User: The target is a PIN domain-containing protein from Bacteroidales: MIKILLDTNIILDIALKREPHFENSAEIFKLIEKYAIEAYISATSVNDIYYIARKEKGNEAARAFITGLVGFVTIAGISRQTVMNALQSEIADFEDALQNYAAIETDCDYIITRNKSDFRHADIIVLTPTEFIASVNDILKA
The starting binder is a nanobody: QVQLQESGGGLVQAGGSLRLSCAASGNISSINSMGWYRQAPGKEREFVAAIIIFDIIDYADSVKGRFTISRDNAKNTVYLQMNSLKPEDTAVYYCASNKPRYWGQGTQVTVSS

Folding the sequences together gives this model.
Amino acid sequence: MIKILLDTNIILDIALKREPHFENSAEIFKLIEKYAIEAYISATSVNDIYYIARKEKGNEAARAFITGLVGFVTIAGISRQTVMNALQSEIADFEDALQNYAAIETDCDYIITRNKSDFRHADIIVLTPTEFIASVNDILKA
Amino acid sequence: QVQLQESGGGLVQAGGSLRLSCAASGNISSINSMGWYRQAPGKEREFVAAIIIFDIIDYADSVKGRFTISRDNAKNTVYLQMNSLKPEDTAVYYCASNKPRYWGQGTQVTVSS
């Protein structure tokens, strides 16, 4: 069973229809559905998504969006250990460090992000959407 | 618990059209995607179409351009409009949800040459 953590921006690409990224992010969702991939987002991503969706579409729409989202992806939790590991990480952005360690603690195989440099020093394989899409058949066979 | 009920199957000549319906009932707030699968005699069940979170729609290559999936949220119903039907479209068509997985009982579609 392949486990992936989706960076917050992958979700936002879909929710806000952000071009030119929308098509690749949508393809990730189609692959998750088609191949029963276990997809995760960090608990901190939920807060970011709510804030942004609320500003764009209001509170009720944001809450409906999150309700649907958590039925499709699994939340990777943030514990004391996650925070302590992130604080000692060389990953520059603290939010990205939290995502990295949430992925590790959940035993994710990959992090999917449009910007691999944000996860420089990650201890897990980081792929762009394009790289994941191109490699998915090989990944599913391994 | 979720119940999925298909309807609209039947016999149609090649080139014809059918519209399948799948009505969801029960604890439907727990499902976010619905789709259609089909199984021809002696073959494995195969994906046909899905409408998933954020209205992302996916089709099997063999039906693109001929089939259209849509949803009526007020009725909790998903539709499959099947146009330009071919004999190879003959199968039992199943409505399904994902996460959790529920299946309908299936509806027979038969396309005669």
Where does it sit?

Expert: On a mostly helical surface, where target I14, F29, F65, L69 and F72 form a hydrophobic patch beside G68, bordered by charged K30, E33 and K34. Numbering is sequential along each chain, with no antibody scheme. Every structure and outcome here is a model's prediction, untested by experiment. Each variant is compared with the template, meaning the best design so far.

User: In CDR2, binder I52 touches target F29, E33 and F72; F54 touches target I14, F29, F65 and L69; and I56 touches target I14, A26, F29 and K30. Do I52V, F54I and I56P make the binder stick better?

Expert: No, predicted binding is far worse, and the model cannot place the binder reliably. Shrinking or reshaping three hydrophobic side chains at once probably spoils the fit around target F29.

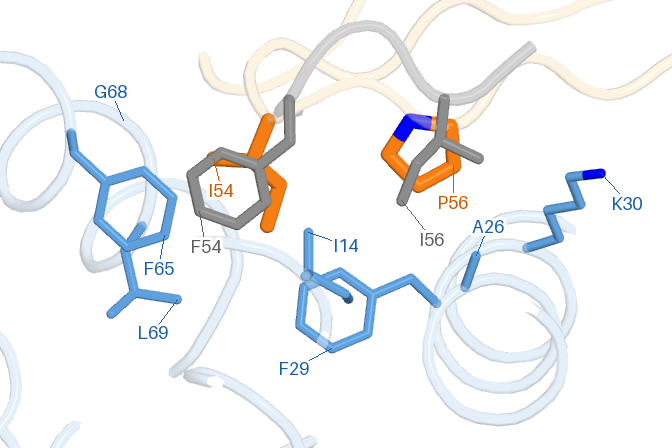
F54I and I56P near target I14, F29 and F65, with old side chains gray, new ones orange and target residues blue. Dashes in these pictures mark polar contacts in a single prediction; a bond that most other predictions lack is treated as absent in the text.

User: Binder S33 grazes target E33, while D58 lies against target K30 and forms a salt bridge with K34. Do S33Y, I52P and D58F make it stickier?

Expert: No, it is predicted to be much less sticky, with no dependable pose. Phenylalanine cannot pair with a lysine's charge, proline may distort CDR2, and tyrosine may crowd the interface.

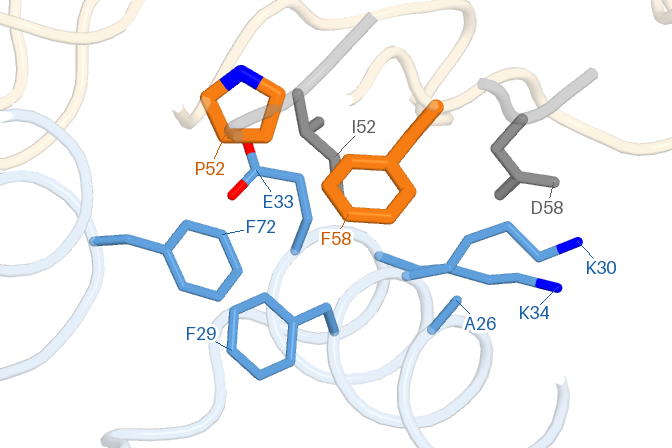
D58F and I52P near target F29, K30, E33 and K34.

User: Binder I28, in CDR1, makes no lasting target contact. Would I28V outcompete the template?

Expert: Plausibly not; they look evenly matched in the predictions. Valine makes no lasting contact either, so losing one methyl group here probably matters little.

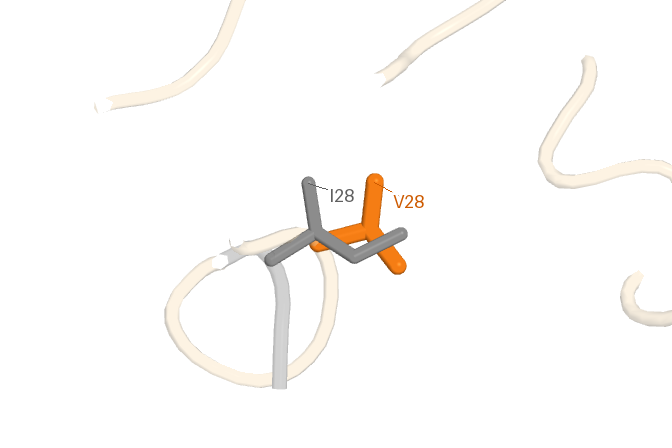
I28V, with no target residue close enough to be drawn.

User: Binder I53 rests on target F29, G68 and F72, and N98 in CDR3 hydrogen-bonds to target E33. Do I53P, F54L and N98L improve binding?

Expert: No, computed binding is worse, and no clear arrangement emerges. Leucine cannot supply the hydrogen bond of N98 or the flat ring of F54, but the three effects cannot be separated here.

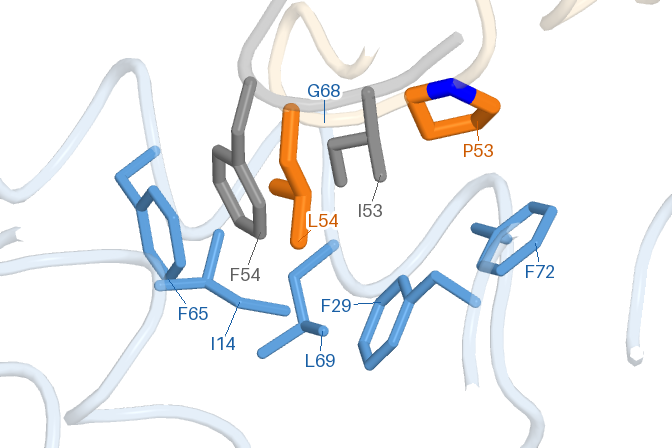
F54L and I53P near target F29, F65, L69 and F72.

User: Binder I57 only brushes target K30, next to the well-packed I52. Is the binder stickier with I52E and I57P?

Expert: No, far less sticky by prediction, and its placement is uncertain. Glutamate would bring a negative charge up against two target phenylalanines and E33, while proline removes a backbone hydrogen-bond donor. Either could be costly.

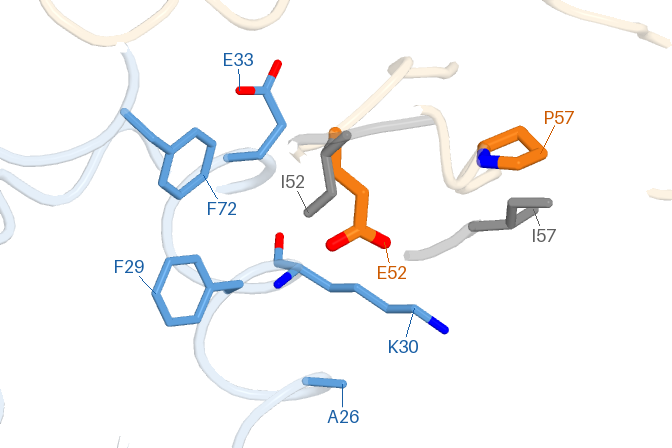
I52E and I57P near target F29, K30, E33 and F72.

User: At those same positions, would I52P with I57L beat the template?

Expert: No, the model expects it to lose. Binder P52 keeps target E33 and F72 but no longer reaches F29, while L57 still just brushes K30. The lost packing at position 52 is the likelier cause.

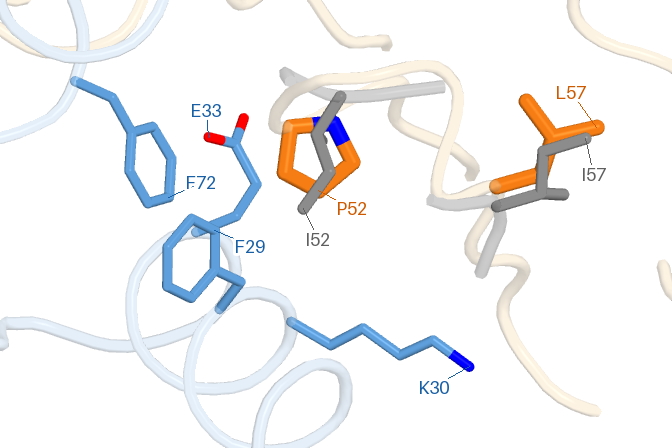
I52P and I57L near target F29, K30, E33 and F72.

User: Does I53P alone, replacing the side chain on target F29, G68 and F72, make it stick better?

Expert: Yes, predicted binding improves, and this becomes the template. Proline itself touches only target F72, but binder Y37 gains a hydrogen bond to target E33, binder R101 bonds to that residue's backbone, and binder K99 meets target V73. A smaller residue may let the nanobody settle differently. This also points to F54L or N98L as the trouble in the earlier triple substitution.

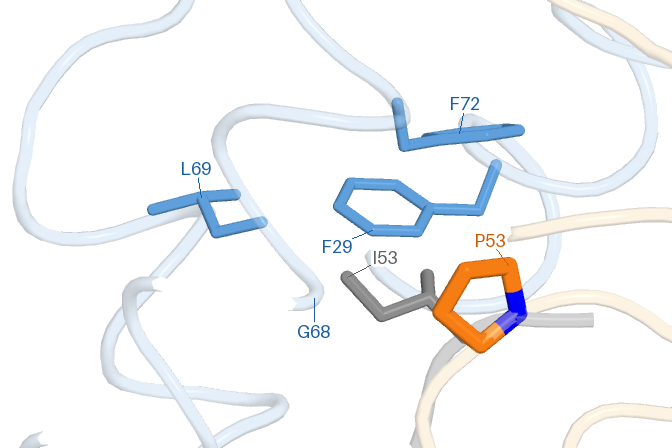
I53P near target F29, G68, L69 and F72.

User: Binder S33 now hydrogen-bonds to target E33 and touches F72, F54 covers the hydrophobic patch, and D58 lies against target K30. Do S33H, F54E and D58S make it stickier?

Expert: No, the prediction is much less sticky, without a trustworthy pose. Burying glutamate among hydrophobic residues is a likely penalty, and histidine may be too large for serine's place.

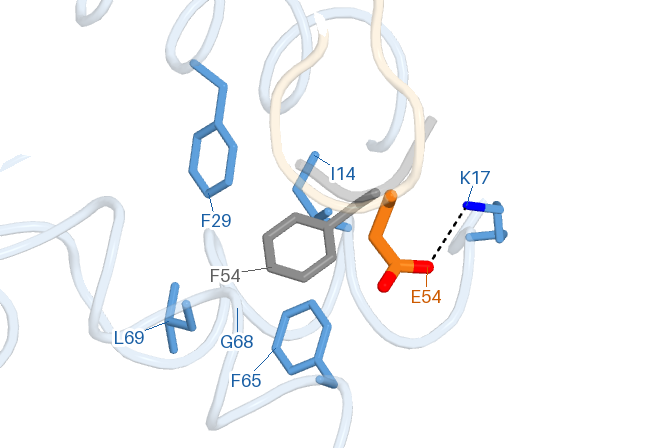
F54E near target I14, K17, F29, F65 and L69.

User: Binder A50 sits against target E33. Would A50Y, with F54Y on the patch and D58T beside target K30, outcompete the template?

Expert: No, it is expected to lose heavily, and the model finds no convincing placement. Tyrosine may not fit where alanine sat, and a hydroxyl at position 54 might be buried without a partner.

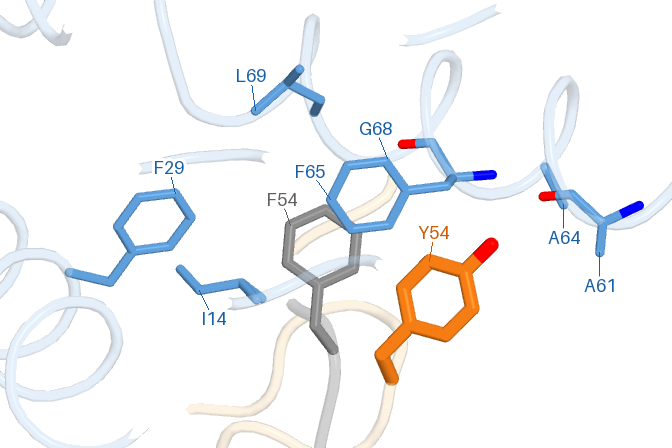
F54Y near target I14, F29, F65 and L69.

User: Binder N32, in CDR1, touches target G68 and G71. Does N32Y improve binding?

Expert: No, predicted binding stays roughly where it was, so the template stands. Tyrosine touches only target G68. Binder P53 picks up target G68, while binder F54 trades it for target I11 and A15. The contacts seem to be redistributed with little net gain.

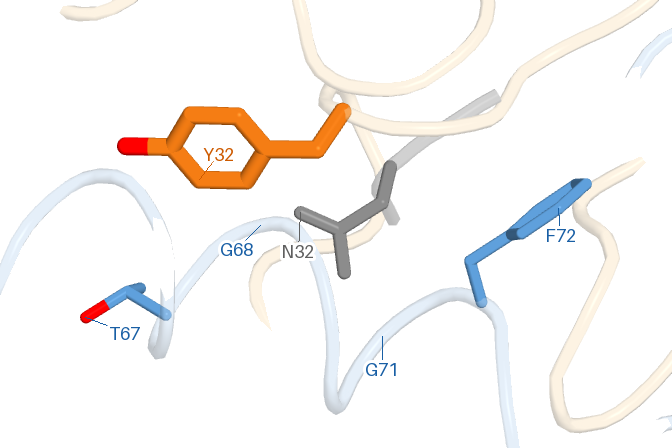
N32Y near target G68, G71 and F72.

User: Binder S29 has no steady contact, N32 lies on those two glycines, and P53 touches target F72. Do S29A, N32Y and P53V together make it stickier?

Expert: Yes, much stickier in the model, and all three carry forward. Binder Y32 lies on target G71 and F72, V53 reaches target F29, G68 and F72, and A29 makes no steady contact. Binder K99 gains hydrogen bonds to the backbone of target I32 and Y35, although binder Y37 loses its bonds to target E33. Since N32Y alone changed little, the gain probably needs one or both companions, perhaps through fuller packing around target F72.

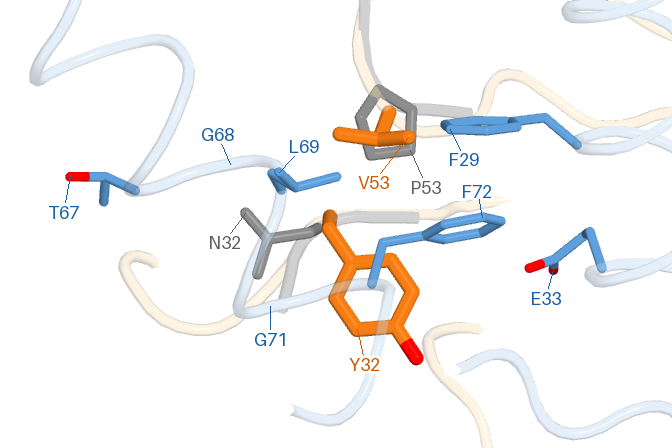
N32Y and P53V near target F29, G68, G71 and F72.

User: Binder K99 now bonds to the backbone of target I32, Y35 and I37, and I52 still touches target F29, E33 and F72. Would I52R with K99R outcompete this template?

Expert: No, it would plausibly lose by a wide margin, as no reliable pose is predicted. Arginine's broad tip may not fit where lysine's compact amine meets several backbone oxygens, and position 52 would carry charge onto aromatic rings.

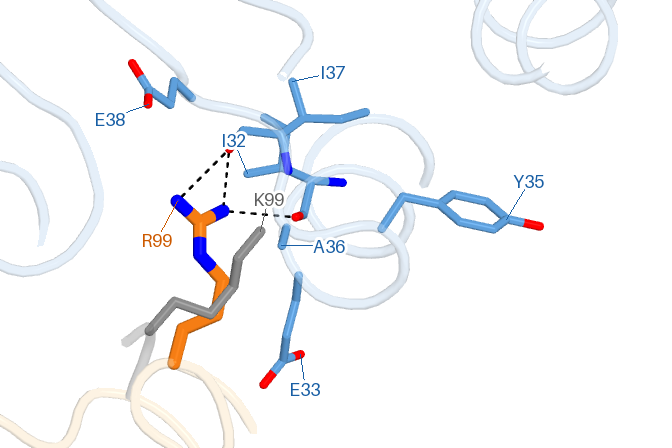
K99R near target I32, E33, Y35 and I37.

User: Binder Y32 covers target G71 and F72, I56 touches target A26, F29 and K30, and D58 pairs with target K34. Do Y32N, I56L and D58N make it stick better?

Expert: No, computed binding is far worse. Binder N32 bonds to the backbone of target G68 but leaves F72, L56 loses target K30, and neutral N58 forms no salt bridge. Binder K99 also loses its bonds to target I32 and Y35. These losses probably add up.

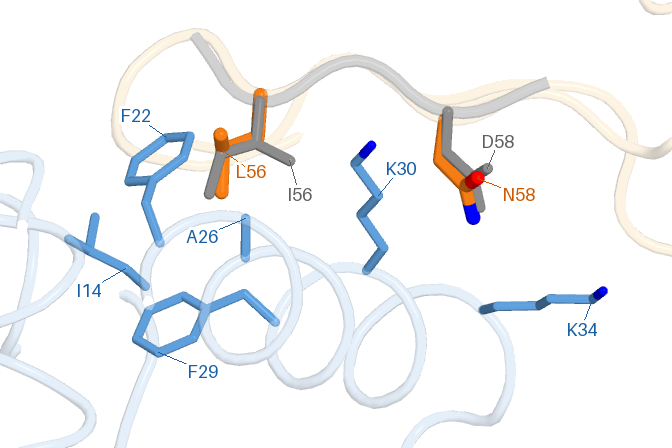
I56L and D58N near target A26, F29, K30 and K34.

User: With binder Y32 on target G71 and F72, and F54 on the patch, is a Y32S and F54L variant stickier?

Expert: No, it is predicted to be far less sticky. Serine hardly reaches those two residues, while leucine keeps most patch contacts but loses target G68. Binder K99 and R101 each lose a bond to the target backbone. Removing both rings likely leaves too little surface in contact.

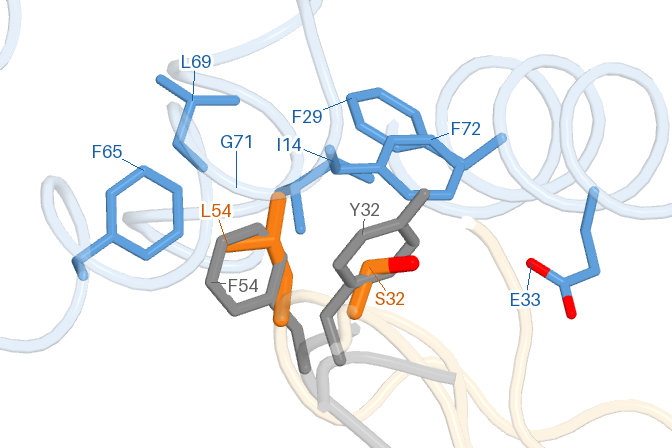
F54L and Y32S near target F29, F65, G71 and F72.

User: Neither binder A29 nor P100 has a steady contact, unlike Y32 on target G71 and F72. Would A29S, Y32N and P100G beat the template?

Expert: No, the model expects a loss. Binder N32 bonds to the backbone of target G71 but gives up F72, and binder R101 loses its salt bridge and hydrogen bond with target E33. Positions 29 and 100 still make no steady contact, though glycine may loosen CDR3 beside R101.

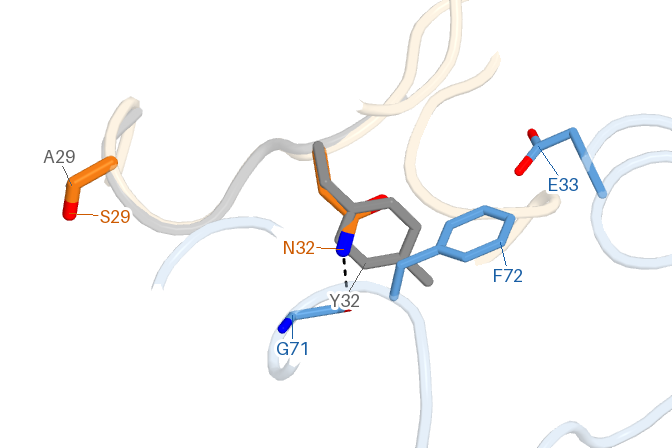
Y32N and A29S near target E33, G71 and F72.

User: Binder Y32 lies at the edge of the patch, and F54 covers target I14, F29, F65, G68 and L69. Do Y32F and F54V improve binding?

Expert: Yes, predicted binding improves, making this the template. The pose shifts, and binder F32 now covers target F29, F65, G68, L69 and F72. V54 has no steady contact, V53 loses its packing, and binder Y37 regains its bonds to target E33. One ring appears to take over from another: lacking a hydroxyl, F32 may bury more easily in the space that valine leaves. Neither substitution is tried alone.

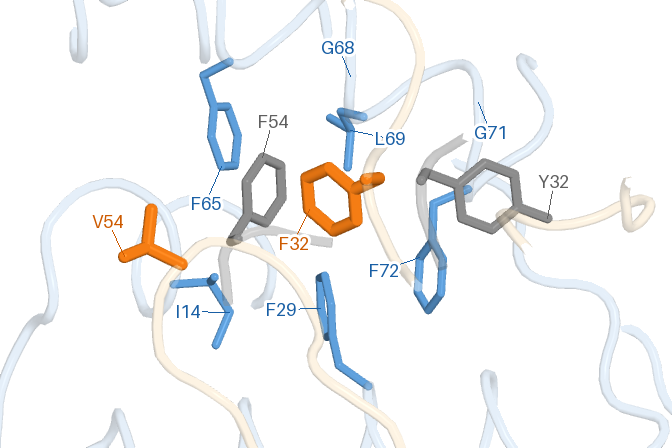
Y32F and F54V near target F29, F65, L69 and F72.

User: Binder F32 now fills that patch, and D58 pairs with target K34. Do F32M and D58T make it stickier?

Expert: No, much less sticky by prediction. The pose moves again, methionine touches only target G68, and threonine keeps target K30 without the salt bridge. Binder K99 and R101 lose backbone bonds too. A flexible chain seems a poor replacement for the ring, though the missing charge may contribute.

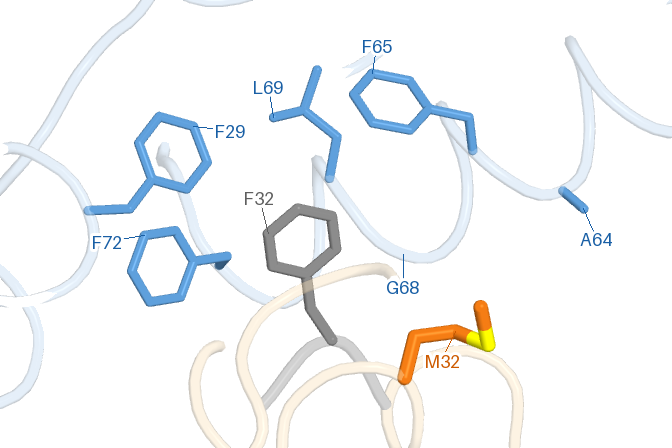
F32M near target F29, F65, G68 and F72.

User: Which design is best overall?

Expert: The one carrying S29A, N32F, I53V and F54V relative to the start. It is predicted to bind far better than the starting nanobody, with a confidently modelled interface: QVQLQESGGGLVQAGGSLRLSCAASGNIASIFSMGWYRQAPGKEREFVAAIIVVDIIDYADSVKGRFTISRDNAKNTVYLQMNSLKPEDTAVYYCASNKPRYWGQGTQVTVSS

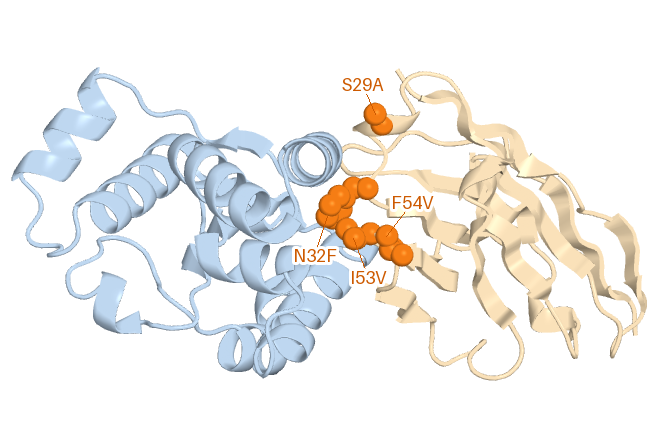
The whole final complex, with the target pale blue, the binder pale orange and side chains that differ from the start as orange spheres.

User: What does this target want from a binder?

Expert: The predictions favor a phenylalanine on the patch around target F29, F65 and L69, supplied by binder position 54 at first and position 32 in the best design. Beside it, they favor isoleucines at binder positions 52, against target F29 and F72, and 56, against target I14, F22 and A26.

At the rim, they favor complementary polar groups. Binder D55 and D58 pair with target K17 and K34, binder S33, Y37 and R101 engage target E33, and binder N98 and K99 bond to the target backbone.

They disfavor charge or proline at binder position 52, losing the acid at 58, bulky residues at 33 or 50, and removing the patch's ring without supplying another. Those warnings come from combined substitutions, so each individual cause remains an inference.